# Binding a glutamine amidotransferase-related protein from Acinetobacter

This site on a glutamine amidotransferase-related protein from Acinetobacter poses a problem of mixed chemistry. A strand offers backbone groups for hydrogen bonding, the helices around it expose hydrophobic side chains, and acidic residues lie in nearby loops. A 73-residue minibinder has to accommodate all three. Every structure and effect described here is computed, not measured.

Target sequence: MSTTNAFPKTIYAIQHLAFEDLGSLEDVFYQLGFRVRYFEAGVDDLTAAFAHDGLTIILGGPIGVYETEDYPFLKAEIALLKQRLAADKPTLGICLGAQLIAYALG

Starting binder: EKKYKFLPIPAGEEFLYTGKKEEIEKLGKIILKAYKENKIILMMPYGGEGEKESKEIVEKLKKKYPDKVEIVN

A model of the two together, with the target as the first chain:
């Protein structure tokens, strides 16, 4: 009997600019049996990525965490992030993403 | 000083593109180990704009949630 997969192998990554991705790290994840799916903040609906039971990665971007007037999608992203963090779901923040997590946990 | 947010690639992200294969492999394994422990994983670039402030933010968060937060450098 296959055990329940306690560690889902799909990784969702949130982009804040179409250019930013995981680079060579994505290849490493692939070699270790994982697959990465990208969502674009401000373009895609982020609900599924933040409700995801596996690892969600919040990438960096050329914006500041406090620029919610210039980038209104940050308000919705932060709200989803707060819900995810309260549910103790595994989350990686890189650069801007780390700042978003710190802001959300306040 | 400069207020532009358009860095070509933050230092941490440059490492993801140009870093040595062995170092990237170690990073990936550390991240997946922390994932299996249900951690909140923070990765900040070395160097670049805002490094000192960013480092202070993640260190403060680690002190506040020592069992929940993992810092990866």
């Amino acid at each position: 009997m296959s055990t329940t997969n306690a560690f889902p192998k799909t990784i969702y990554a949130i982009q804040h600019l179409a250019f930013e991705d995981l680079g060579s790290l994505e290849d490493v994840f692939y070699q270790l049996g994982f697959r990465v799916r990208y969502f674009e903040a401000g373009v895609d609906d982020l609900t599924a990525a933040f409700a995801h039971d596996g690892l969600t990665i919040i990438l960096g971007g050329p914006i500041g965490v406090y620029e919610t007037e210039d980038y209104p999608f940050l308000k919705a992203e932060i709200a989803l992030l707060k819900q995810r963090l309260a549910a103790d779901k595994p989350t990686l923040g890189i650069c801007l993403g780390a700042q978003l997590i710190a802001y959300a946990l306040g | 000083e400069k207020k532009y947010k358009f860095l070509p690639i933050p230092a941490g992200e440059e490492f993801l593109y140009t870093g040595k294969k062995e170092e990237i492999e170690k990073l990936g394994k550390i991240i997946l180990k922390a994932y299996k422990e249900n951690k909140i994983i923070l990765m900040m670039p070395y160097g670049g704009e805002g490094e000192k402030e960013s480092k202070e933010i993640v260190e403060k968060l680690k002190k506040k949630y020592p069992d929940k937060v993992e810092i990866v450098n």

In the starting model, the binder's second strand pairs with target T91, G93 and C95, and its three helices cover the surrounding surface. Each variant is built on and compared with the reference, the best design so far. Edits always refer to the binder.

## 1. Y35K/S54G

Y35K/S54G brings a large predicted loss. Y35, in the binder's second helix, lies against target F7, F34, G54, L55 and P90 and hydrogen-bonds to the backbone of target P8. S54, in the third helix, bonds to target Q99. The variant cannot be placed reliably, so its contacts are unknown. A charge among nonpolar groups and a helix-weakening glycine could each contribute.

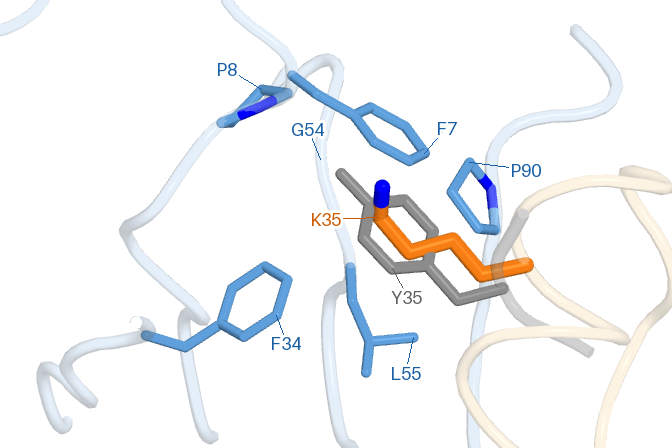
Y35K with target F7, P8, F34, G54, L55 and P90, showing the old side chain in gray, the new in orange and target residues in blue. Here and below, any dashes link polar atoms that lie close in one sampled model; some don't hold up in repeat predictions, and the text doesn't count them.

## 2. I41N

With I41N, the modelled interaction gets weaker. This position in the pairing strand keeps its backbone hydrogen bonds to target T91 and G93 but loses its side-chain contact with target L92. Polar asparagine is probably a poor partner for that leucine.

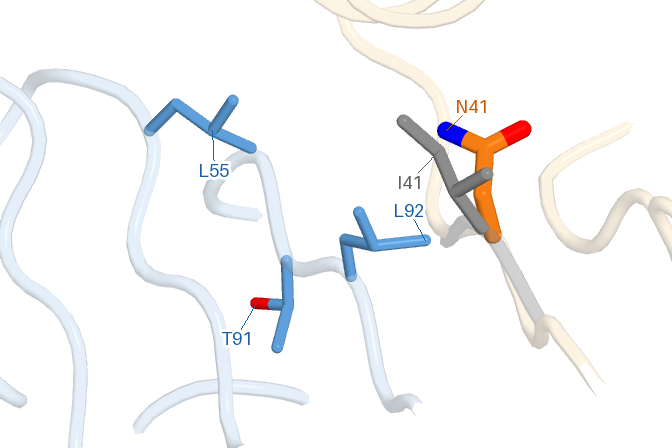
I41N with target L55, T91 and L92.

## 3. I41L

I41L is predicted to be harmful. Leucine retains both the backbone bonds and the contact with target L92, so the contacts do not explain the loss. Shape may matter: isoleucine branches at the beta carbon, which suits a strand, and leucine does not.

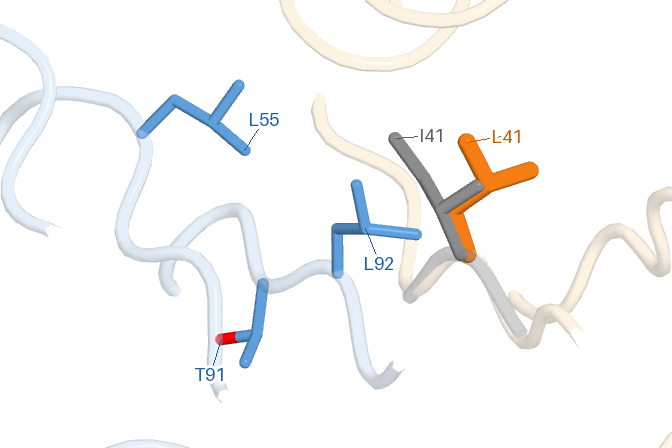
I41L with target L55, T91 and L92.

## 4. Y35I

Predicted affinity decreases with Y35I. Isoleucine still touches target F7 and L55, but gives up target F34, G54 and P90 and the hydrogen bond to P8. That may contribute, though the loss need not come from side-chain size alone.

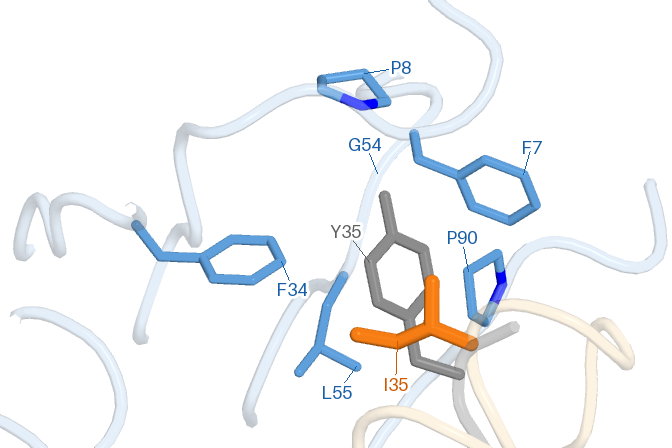
Y35I with target F7, P8, F34, G54, L55 and P90.

## 5. I31E

I31E is predicted to destabilize the complex severely. From the second helix, I31 nestles against target L25, F29 and L92. No dependable binding geometry emerges for the variant. The likely cause is the cost of burying a carboxylate in this hydrophobic cluster.

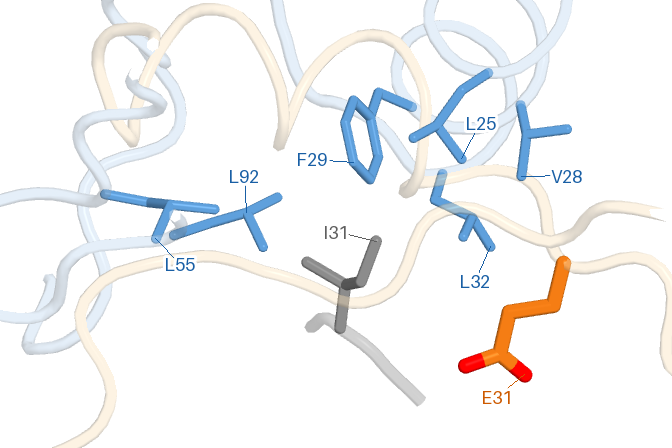
I31E, laid onto the earlier design's pose, with target L25, V28, F29, L32, L55 and L92.

## 6. Y35W/M44F

The modelled interaction gets weaker with Y35W/M44F. Tryptophan keeps most of the tyrosine's neighbors but loses target F7 and the bond to target P8. On the pairing strand, phenylalanine meets target A98 where methionine met C95. Either ring could fit poorly, and their effects cannot be separated.

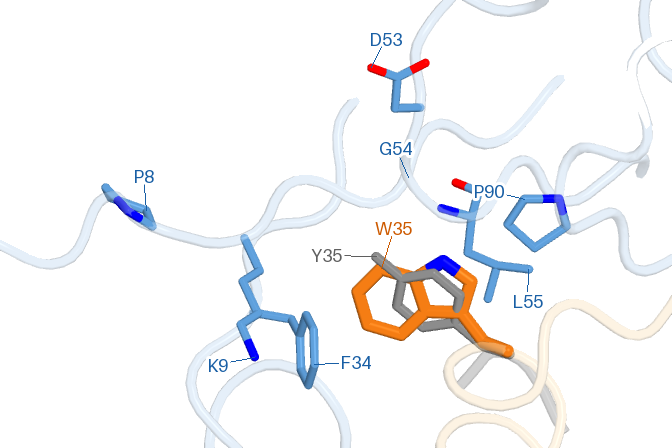
Y35W with target P8, K9, F34, D53, G54, L55 and P90.

## 7. M44L/K68E

M44L/K68E gives a predicted gain and becomes the reference. Leucine shifts the contact at position 44 from target C95 to A98, while the loop glutamate gives up K68's salt bridge with target D88. Elsewhere, binder F6 reaches target L105 and binder I57 reaches target Q99 and A102, as binder L61 loses its contacts. Repacking against this target helix may explain the gain, but neither edit can be credited alone.

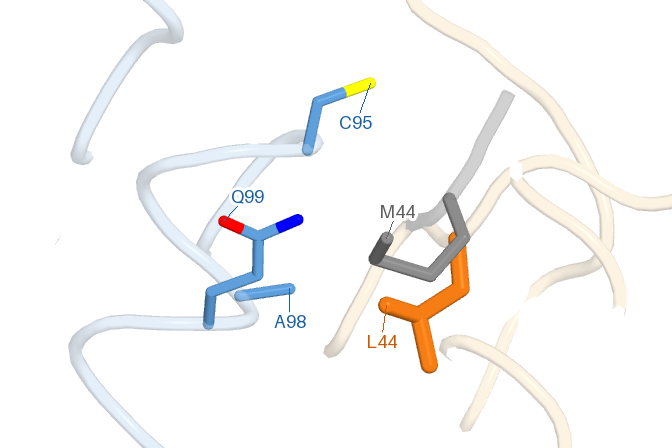
M44L with target C95, A98 and Q99.

## 8. E13S

E13S leaves predicted affinity about the same. E13, in the first helix, touches target I94 and sits near the like charge of target E20. Serine hydrogen-bonds to E20 instead. The better electrostatics may be offset by lost packing, or the repulsion may be minor.

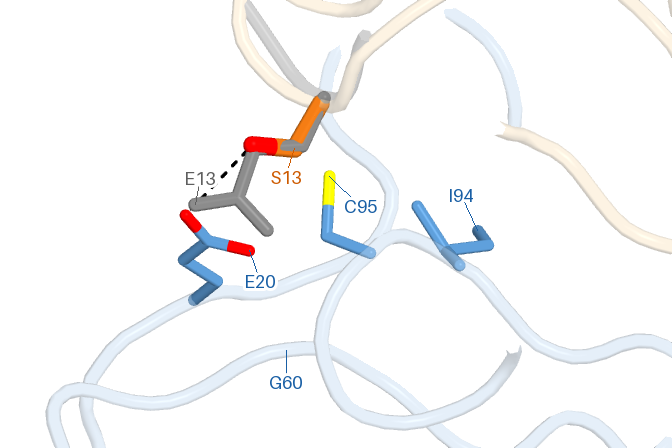
E13S with target E20, G60, I94 and C95.

## 9. L16Q/I31P

Predicted affinity falls sharply with L16Q/I31P. L16, in the first helix, rests on target L22 and L25 and bonds through its backbone to target S24; glutamine keeps no stable contact. Proline at 31 retains target F29 and L92, loses L25 and probably distorts the second helix. Both edits uncover target L25, and either could dominate.

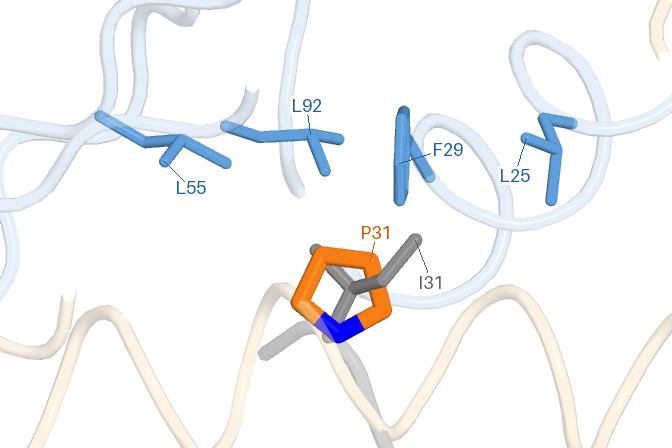
I31P with target L25, F29, L55 and L92.

## 10. N38E/K39N

N38E/K39N is predicted to be harmless. In the loop before the pairing strand, N38's hydrogen bond to the backbone of target D88 gives way to a glutamate that only grazes target D88 and P90. Position 39 still bonds to target T91 through its backbone, which may explain its tolerance.

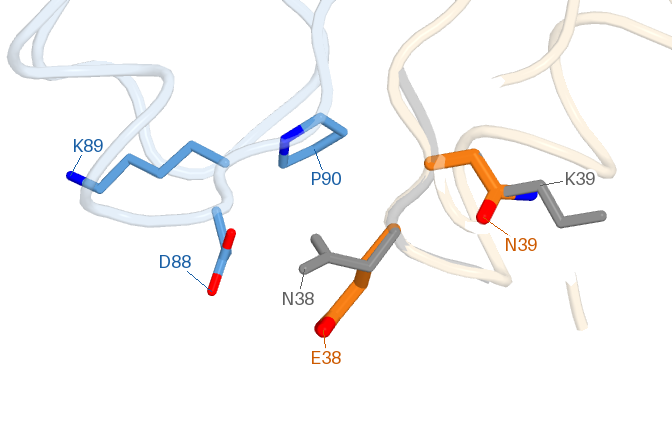
N38E/K39N with target D88, K89 and P90.

## 11. L44Y

L44Y produces a predicted loss. Both side chains touch target A98, so the contacts offer no explanation. Together with the earlier phenylalanine variant, this hints that an aromatic ring fits poorly here.

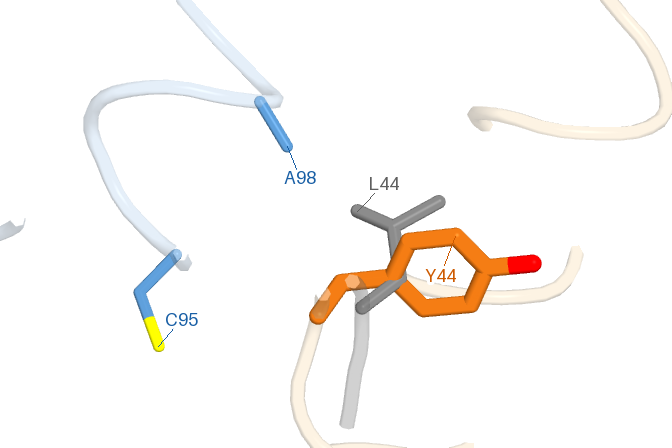
L44Y with target C95 and A98.

## 12. Y35T

The modelled interaction holds roughly steady with Y35T. Threonine touches target F7, L55 and P90, dropping F34, G54 and the bond to P8. The ring and its hydrogen bond therefore appear dispensable in this reference. Why isoleucine fares worse is unclear: it also loses target P90, but it is built on a different reference.

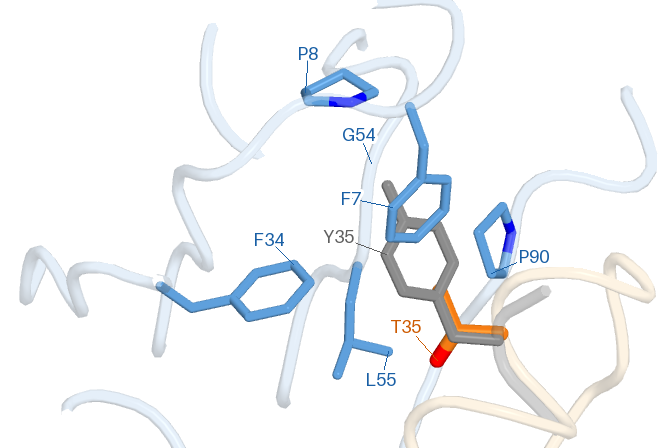
Y35T with target F7, P8, F34, G54, L55 and P90.

## 13. M43I/E49K

Predicted affinity hardly moves with M43I/E49K. Isoleucine preserves the strand's backbone bonds to target G93 and C95 and its packing against target L92 and I94, as suits a hydrophobic replacement. Loop position 49 makes no lasting target contact with either charge.

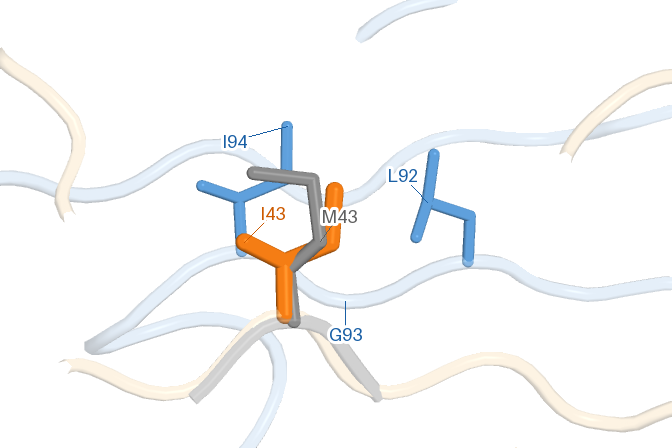
M43I with target L92, G93 and I94.

## 14. L32E

L32E is predicted to be neutral. Glutamate in the second helix loses target F29 but still touches target L32 and F34. Unlike position 31, this one probably lies at the rim, where methylene groups can pack while the charge stays in water.

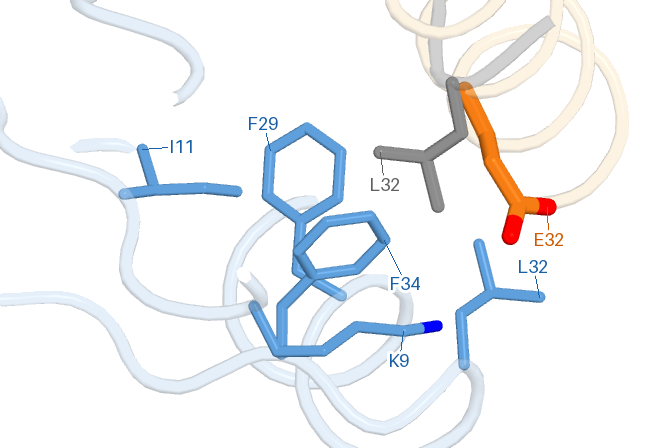
L32E with target K9, I11, F29, L32 and F34.

## 15. I41R

I41R is predicted to be very harmful. Arginine contacts target D88 and bonds to its backbone, while the packing on target L92 and the backbone bond to target G93 disappear. Binder K39 also loses its bond to target T91. The long, charged side chain seems to disrupt strand pairing.

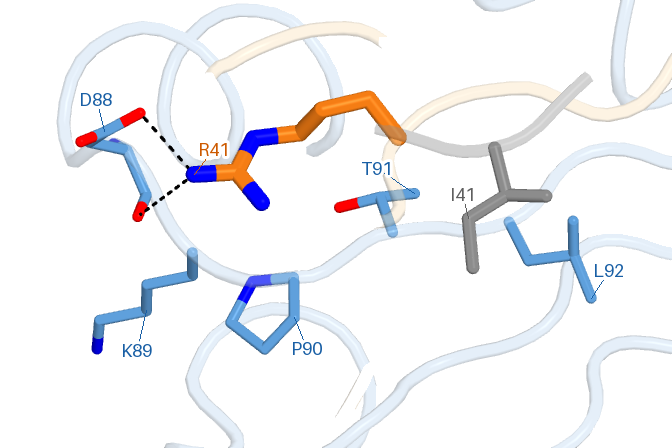
I41R with target D88, K89, P90, T91 and L92.

## 16. I41V

With I41V, the modelled interaction is essentially unchanged. Valine keeps the bonds to target T91 and G93 and the contact with target L92, although binder K39's bond to T91 lapses. Set against asparagine, leucine and arginine, this suggests a preference for a beta-branched hydrophobic residue.

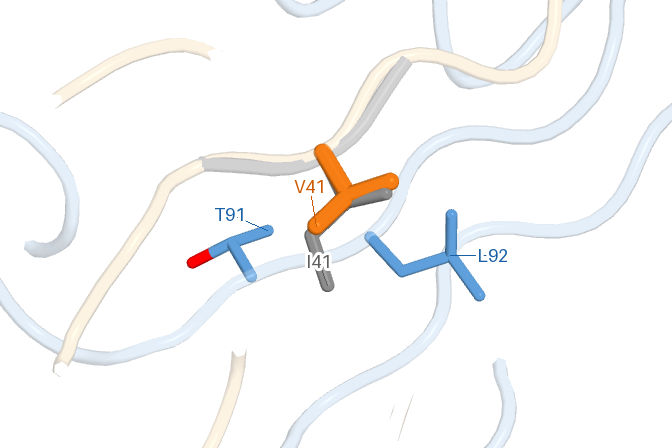
I41V with target T91 and L92.

## 17. P8Y

P8Y is predicted to stabilize the complex and joins M44L/K68E in the reference. Neither residue at this position in the first strand makes persistent target contact. Binder L44 gains target C95, and binder Y65 loses target L105. The effect is presumably indirect: replacing proline restores a backbone NH and may regularize the binder's sheet.

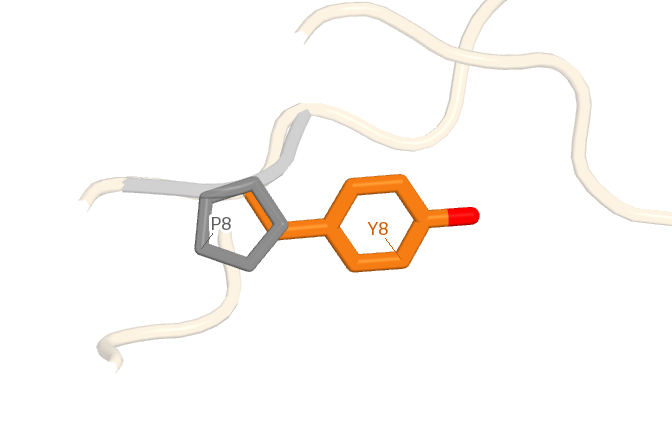
P8Y, with no target residue close enough to be drawn.

## 18. E13M/L32K

E13M/L32K makes little predicted difference. Methionine removes the like-charge pairing with target E20 and spreads over target E20, L59, G60, I94 and C95. Lysine keeps target F34, loses F29 and bonds to the backbone of target L32. The added contacts bring no net benefit, though the two edits could offset each other.

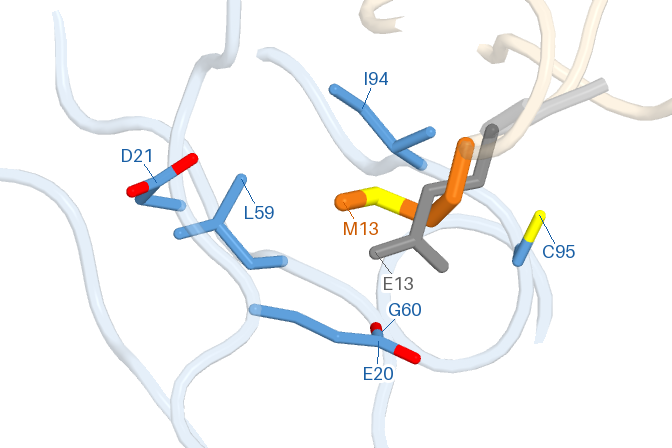
E13M with target E20, D21, L59, G60, I94 and C95.

## The resulting design

The best design carries P8Y/M44L/K68E. Its interface is modelled with confidence, and its predicted gain over the start is large.

Final binder: EKKYKFLYIPAGEEFLYTGKKEEIEKLGKIILKAYKENKIILMLPYGGEGEKESKEIVEKLKKKYPDEVEIVN

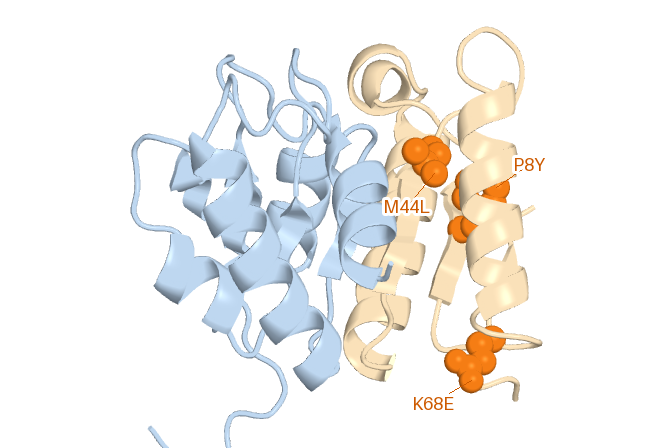
The final complex, with the target in pale blue, the binder in pale orange and side chains that differ from the start as orange spheres.

## What this target wants

The predictions favor a strand paired with target T91, G93 and C95 through binder positions 39, 41 and 43, with hydrophobic packing around it. Position 41 does best with isoleucine or valine against target L92, and position 43 accepts methionine or isoleucine. At 44, leucine beside target C95 and A98 is preferred to tyrosine. I31 should stay hydrophobic against target F29 and L92. L16 is worth keeping on target L22 and L25, although its role is not isolated. Position 35 accepts tyrosine or threonine, with no simple size rule. Away from the interface, tyrosine is favored over proline at 8.

Positions 13, 32, 38 and 49 appear permissive, as does the side chain at 39. The predictions argue against a buried charge at 31, asparagine, leucine or arginine at 41, isoleucine at 35, and probably aromatic rings at 44 or proline within the second helix.